# Side-chain recognition between a minibinder and a Cellulosimicrobium Toll-interleukin receptor

Target, the Toll-interleukin receptor from Cellulosimicrobium: MQLYYTADELRRVGGLRAGAAESKMLQESFQGRYRTAFDIFLSHSSLDAAVIYGLKRLLEGQGLSVYVDWVNDPELDRSRVSAATAERLRVRMTASHSLVYATSRAASQSRWMPWELGYFDGKRGPDKVAVCPIEDGSDSKGQEYLDLYRKVEKSSLGGAPIVSNRMRTSSTTLRSFARAA

Starting design, a 67-residue minibinder: SEQEERFEQRLIEVGLKARRLIRSGKISQDQYDRIFDRIFDTADRLSAGAPPEEIERLISELERELQ

Folding the sequences together gives this model.
Amino acid sequence: MQLYYTADELRRVGGLRAGAAESKMLQESFQGRYRTAFDIFLSHSSLDAAVIYGLKRLLEGQGLSVYVDWVNDPELDRSRVSAATAERLRVRMTASHSLVYATSRAASQSRWMPWELGYFDGKRGPDKVAVCPIEDGSDSKGQEYLDLYRKVEKSSLGGAPIVSNRMRTSSTTLRSFARAA
Amino acid sequence: SEQEERFEQRLIEVGLKARRLIRSGKISQDQYDRIFDRIFDTADRLSAGAPPEEIERLISELERELQ
């Protein structure tokens, strides 16, 4: 049994090809600007639209509202984000109770932590941040600085997603994590 | 309204094109960010009831710029 969700299973959950998923997520990014609250701000890097859409659907299946930022391109230098774009993202993060950062384990040669993680951690604390590693068939070199945060995992009992601390000595359901006071 | 839906669909298409351009290296991150700032500003004006001719002008400018 895999500890983390795989890209393939998330594509199956989403059920859309990459192009359709991208269009859907952009449309939902526009529509999301009218919402005043989300349970989860879903930040992501190194994962395609079909995978992220599948993850969004999986999280929503837990009864949670999820904002996905598909506008900002994590493949480029995030230190040069415009003031207007940064403000838009800050507004959406402020409207969100928790942040989940989805990333490919193979692509995690990261020289950059997404600034969203630092901002959200600084604003709401590390207990409101979880990393969601996605298995995509490559090696599993970890990102050491992401070890500060709890991880989204598949339940060993086959149930709802869980969030575990670094040492895996305690866990809670994803829903409890996203809704915790 | 039907006109608002058509305007929104055109803004989505501009956004999809901008994403293709940045991924292929044809525009910079700064250019991409400014395009999306204009997209969201236009969407906000549309939601606020701006005259259709103003929305048309803003969208047409974006469409021409991205060619």

The target site combined hydrophobic side chains (Leu26, Phe30, Trp70 and Val71) with charged ones, including acidic Glu22 and basic Arg33. Binder helix 1 presented Ile12, Leu16, Arg19 and Arg23 to this surface, while helix 2 contributed Tyr32, Phe36, Phe40 and Asp44, among others. All structures were modeled, so every effect on binding is a prediction rather than a measurement.

Each trial was compared with the working design, the best sequence up to that point.

## Trial 1: L11V/R19Y/R23Q

L11V/R19Y/R23Q lowered predicted affinity and was discarded. In helix 1, Leu11 had only grazed target Phe30, but both arginines had formed salt bridges with target Glu22. The variant could not be placed reliably. Removing both positive charges opposite the carboxylate was a plausible cause, although no replacement was isolated.

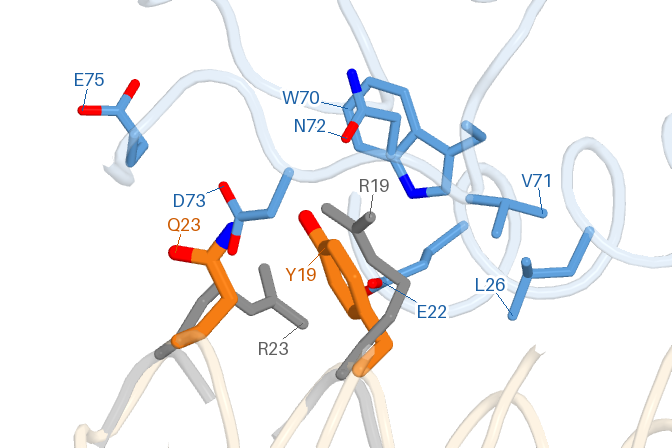
R19Y/R23Q overlaid on the earlier pose near target Glu22 and Trp70, with old side chains gray, new ones orange and target residues blue. These views use one predicted model apiece and draw its polar contacts as dashes; the text follows the consensus of the predictions, so the two can differ.

## Trial 2: L16Y/R23K/D44Q

With L16Y/R23K/D44Q, predicted binding was weaker, and the starting design stayed. Binder Leu16 had rested against target Glu22, Ser23 and Leu26, while binder Arg23 and Asp44 had paired with target Glu22 and Arg33, respectively. No dependable pose emerged. Lysine preserved the charge, so crowding by tyrosine or loss of the acid at position 44 seemed likelier explanations.

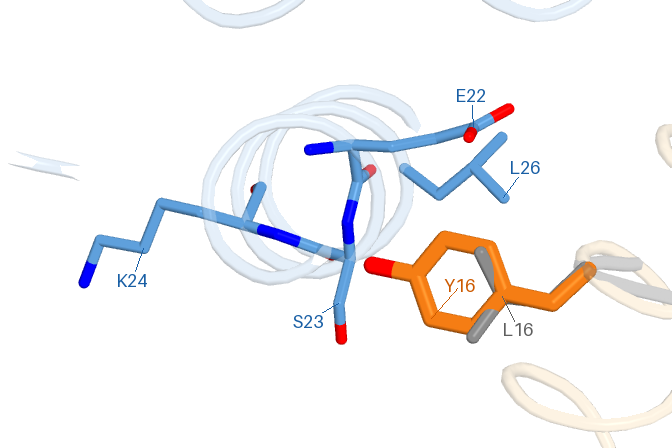
L16Y overlaid on the earlier pose beside target Glu22, Ser23 and Leu26.

## Trial 3: D37K/F40D

D37K/F40D left predicted affinity about the same and was not adopted. In helix 2, Asp37 had scarcely reached target Ala84, and Lys37 found no lasting partner. Binder Phe40 had packed against target Phe30, Arg33, Val71 and Arg88; aspartate instead formed salt bridges with both arginines. These may have offset the lost aromatic packing and the lost hydrogen bonds from binder Ala43 and Ser47 to target Arg33.

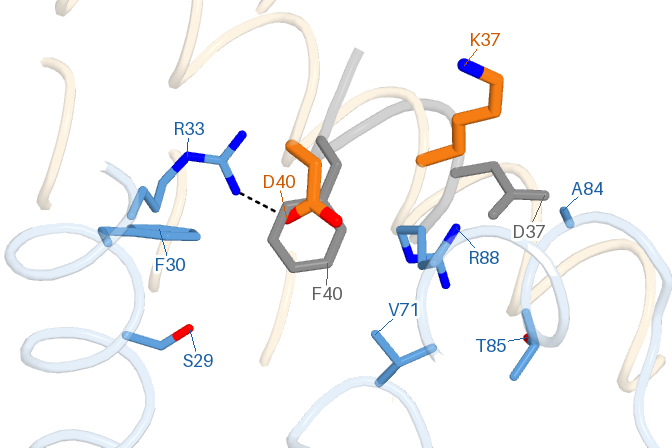
D37K/F40D with target Phe30, Arg33, Ala84 and Arg88.

## Trial 4: Q29D/F40Y/A43I

Q29D/F40Y/A43I was computed to be unfavorable and was dropped. Along helix 2, Gln29 had brushed target Leu76 and Asp77, Phe40 had lain against target Phe30, and the Ala43 backbone had hydrogen-bonded to target Arg33. An acid near target Asp77 could have been repelled, or the larger side chains could have crowded the interface, but the variant's placement was too uncertain to tell.

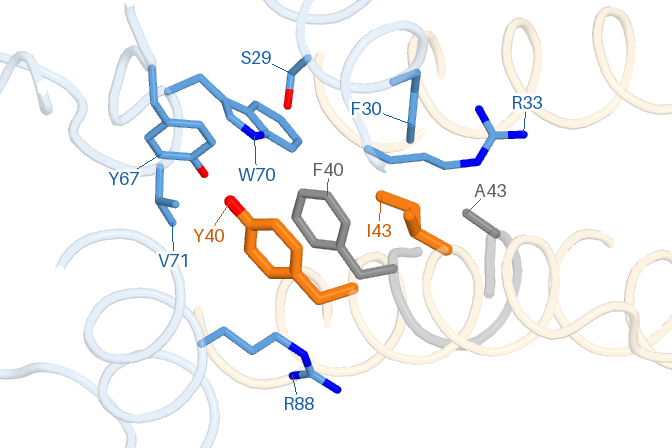
F40Y/A43I among target Phe30, Arg33, Val71 and Arg88.

## Trial 5: R19M

R19M decreased predicted affinity, so arginine remained. From helix 1, Arg19 had packed against target Glu22 and Trp70, forming a salt bridge with the former and a hydrogen bond to the latter's backbone. Methionine offers a long, flexible chain but neither polar interaction, and it yielded no reliable pose. This single replacement suggested that arginine's charged tip mattered.

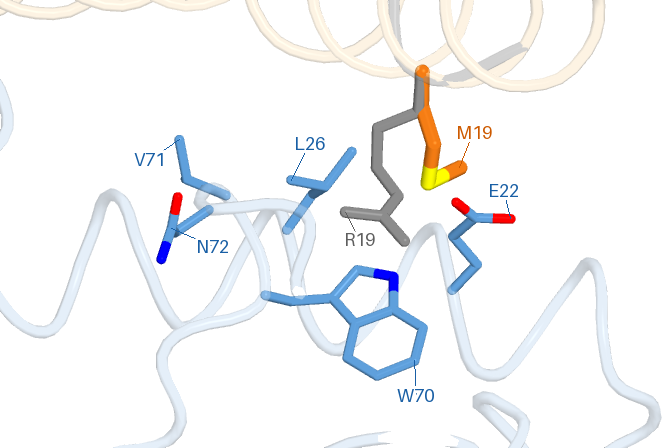
R19M superimposed on the earlier pose near target Glu22, Trp70 and Val71.

## Trial 6: R23M/F40N

R23M/F40N was predicted to be harmful and was set aside. It removed the charge that paired binder Arg23 with target Glu22, along with the Phe40 ring that met target Phe30. Unlike aspartate, neutral asparagine could not compensate with salt bridges. Without a trustworthy pose or separate tests, the cost could not be apportioned.

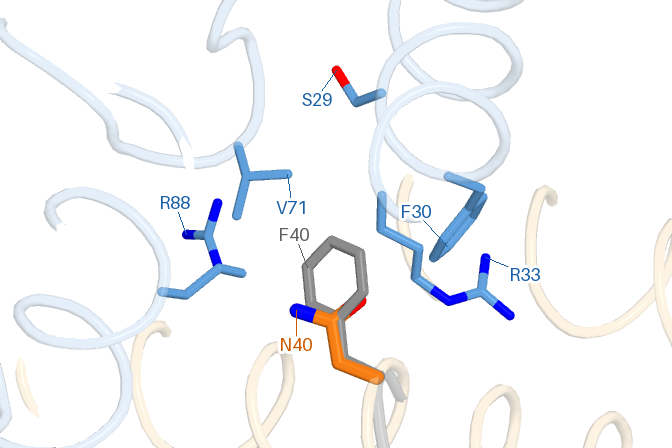
F40N overlaid on the earlier pose beside target Phe30, Arg33 and Arg88.

## Trial 7: I12P/R19Q

After I12P/R19Q, predicted affinity was lower, and the starting design was retained. Binder Ile12 had packed against target Gln27 and Phe30. Proline, lacking a backbone amide hydrogen, may have distorted helix 1, while glutamine could not reproduce the salt bridge to target Glu22. The variant's contacts remained unresolved.

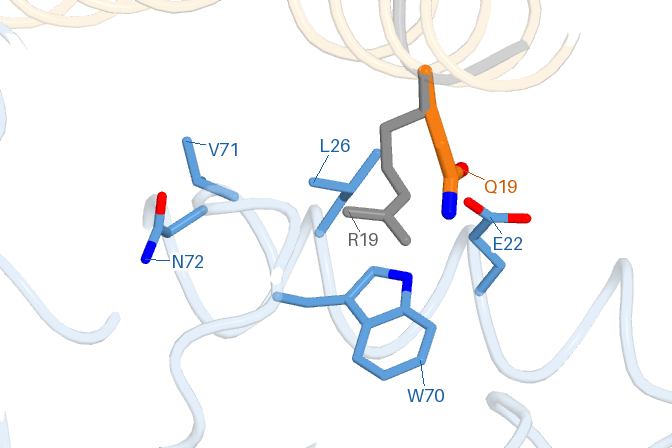
R19Q superimposed on the earlier pose near target Glu22, Leu26 and Trp70.

## Trial 8: L16V

L16V increased predicted affinity and entered the working design. Valine met the same target residues as leucine: Glu22, Ser23 and Leu26. Elsewhere, binder Ile12 reached target Ser23, binder Arg19 hydrogen-bonded to the target Val71 backbone, and binder Gln29 packed against target Asp77.

The shorter side chain may have let helix 1 settle more comfortably. The gain came despite losing the salt bridge from binder Arg23 to target Glu22 and the hydrogen bond from binder Ser47 to target Arg33.

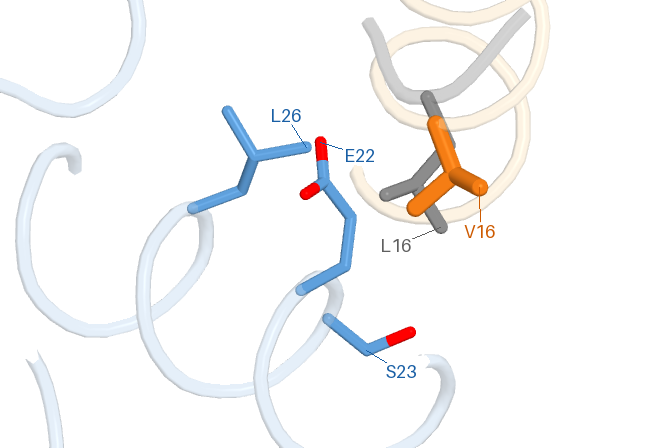
L16V against target Glu22, Ser23 and Leu26.

## Trial 9: Y32F/I35V/A43H

With Y32F/I35V/A43H, predicted binding was stronger, and all three helix 2 replacements were carried forward. Tyr32 had packed against target Val71 and hydrogen-bonded to its backbone; Phe32, lacking the hydroxyl, lay against target Glu75. Position 35 had no persistent target contact before or after. Ala43 had only skimmed target Arg33 and Tyr34, whereas the larger His43 reached target Phe30.

Binder Glu8 also gained packing against target Phe30 and a hydrogen bond to target Gln27. Binder Val16, Arg19 and Gln29 lost contacts with target Leu26, Asp73 and Asp77, respectively. Fuller coverage of target Phe30 may have helped, but no single replacement could be credited.

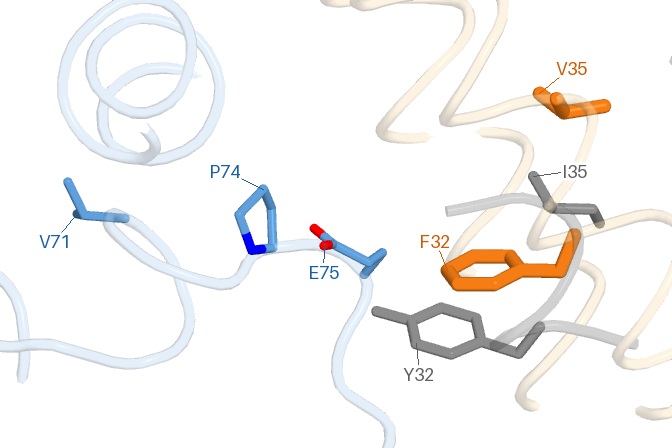
Y32F/I35V with target Val71, Pro74 and Glu75.

## Trial 10: F36L

F36L was computed to be unfavorable and was not kept. In helix 2, Phe36 had contacted target Leu26 and Glu75, while leucine met target Val71 instead. Binder Glu8 also lost its hydrogen bond to target Gln27. A broad aromatic ring apparently spanned this region better than a smaller, branched chain.

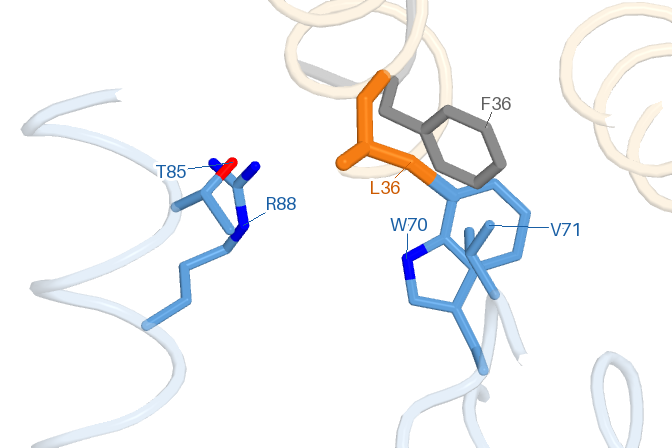
F36L near target Trp70, Val71 and Arg88, with the old binder overlaid on the new pose.

## Trial 11: D44E

D44E sharply decreased predicted affinity, so aspartate stayed. Asp44 in helix 2 had both formed a salt bridge with target Arg33 and hydrogen-bonded to target Tyr34. Glutamate kept only the salt bridge. Since the charge was unchanged, the extra methylene probably put the carboxylate out of position to serve both partners.

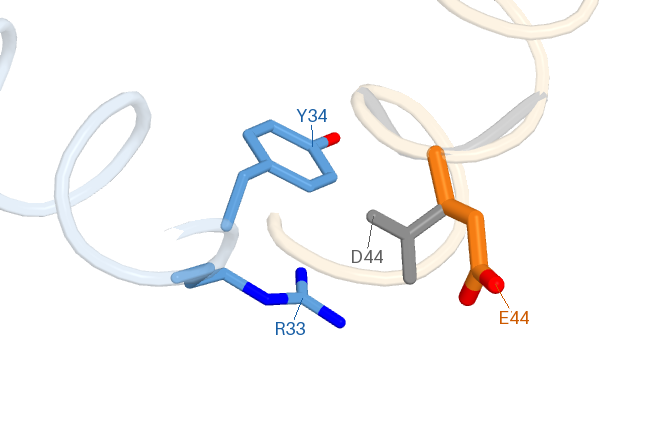
D44E beside target Arg33 and Tyr34, with the old binder overlaid on the new pose.

## Trial 12: F40Q

F40Q made predicted binding much weaker and was rejected. The phenyl ring had contacted target Phe30, Arg33 and Pro74; glutamine retained only Arg33, to which it hydrogen-bonded. That bond, and a new one from binder Gln29 to target Arg80, seemed poor compensation for the lost hydrophobic packing.

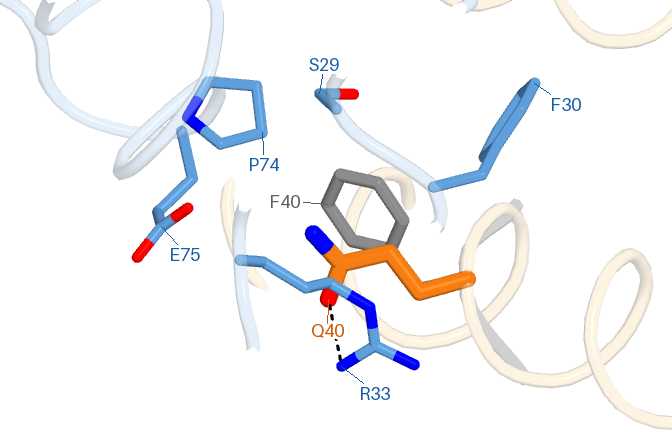
F40Q among target Phe30, Arg33 and Pro74.

## Trial 13: Q9S/F36Y

Q9S/F36Y was predicted to be helpful and joined the working design. Neither residue at position 9 in helix 1 steadily touched the target. At position 36, tyrosine kept the contact with target Glu75 and exchanged target Leu26 for Pro74, while binder Gln29 gained a hydrogen bond to target Arg80. A better aromatic fit against this target loop was plausible, though an indirect contribution from Q9S could not be excluded.

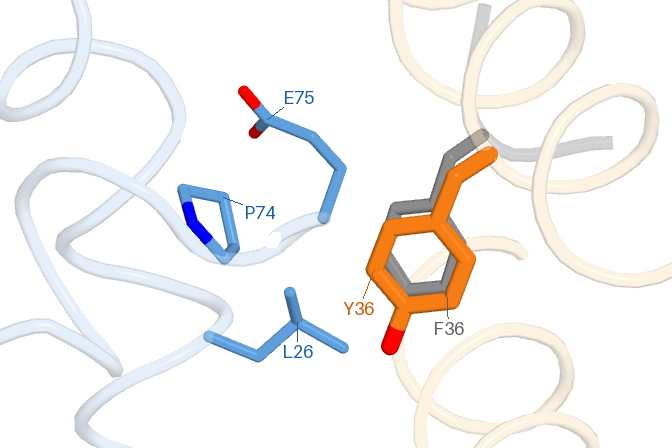
F36Y with target Leu26, Pro74 and Glu75.

## Trial 14: R19Y/H43L

For R19Y/H43L, predicted affinity was far lower, and the working design stood. Binder Arg19 had paired with target Glu22 and hydrogen-bonded to the target Pro74 backbone, while binder His43 had rested on target Phe30. No convincing pose was found. The result agreed with earlier losses of Arg19, but left the effect of leucine unknown.

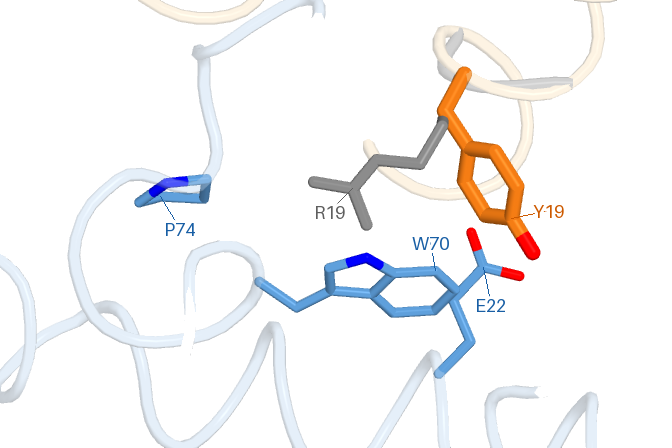
R19Y overlaid on the earlier pose near target Glu22, Trp70 and Pro74.

## Trial 15: I12L/R19Y/R23K

I12L/R19Y/R23K was computed to be strongly unfavorable and was discarded. Binder Leu12 kept target Gln27 and Phe30 but traded Ser23 for Leu26. Binder Tyr19 packed against target Glu22, Trp70 and Val71, and binder Lys23 paired with target Asp73, so both arginine salt bridges to target Glu22 disappeared.

The binder shifted, bringing its Ile22 onto target Leu76 and its Phe40 onto target Leu26 and Ser29. Meanwhile, binder Gln29, Phe32 and Tyr36 lost contacts with target Arg80, Glu75 and Pro74, respectively. The new packing apparently could not replace the original charge pairing and loop contacts.

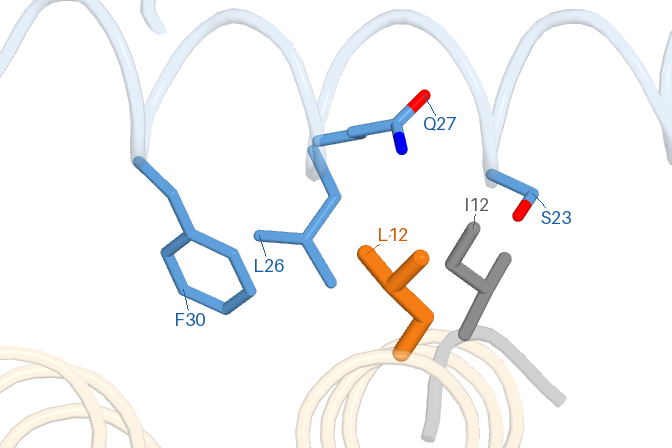
I12L beside target Ser23, Leu26, Gln27 and Phe30.

## The final design

The best design carried Q9S/L16V/Y32F/I35V/F36Y/A43H: SEQEERFESRLIEVGVKARRLIRSGKISQDQFDRVYDRIFDTHDRLSAGAPPEEIERLISELERELQ

Its predicted affinity was far higher than that of the starting design, and its interface was modeled with confidence.

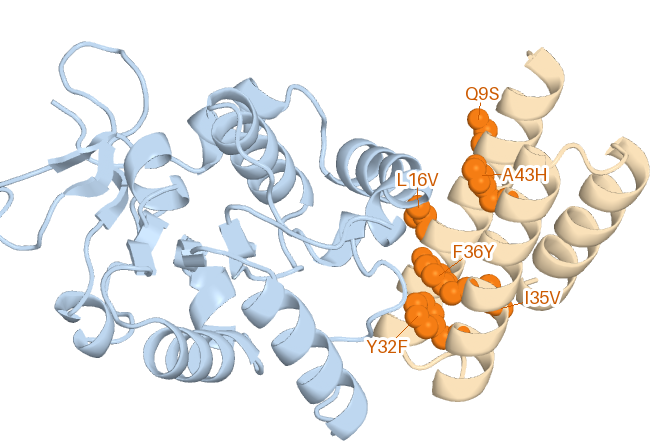
The final complex, with the target pale blue, the binder pale orange and side chains differing from the start as orange spheres.

## What this target wants from a binder

The predictions favored opposite charges at two anchors: binder Arg19, accompanied by Arg23, facing target Glu22, and the short acid Asp44 engaging target Arg33 and Tyr34. They also favored surrounding target Phe30 with binder Glu8, Ile12, Ile39, Phe40 and His43, and keeping position 16 compact with valine. Binder aromatics at 32 and 36 covered the target loop at Pro74 and Glu75, while polar binder Gln29 reached target Arg80.

The replacements predicted to be worth avoiding were a neutral residue at 19, leucine at 36, glutamate at 44 and a neutral amide at 40. Aspartate at 40, tested only alongside D37K in the starting design, appeared harmless but brought no predicted gain.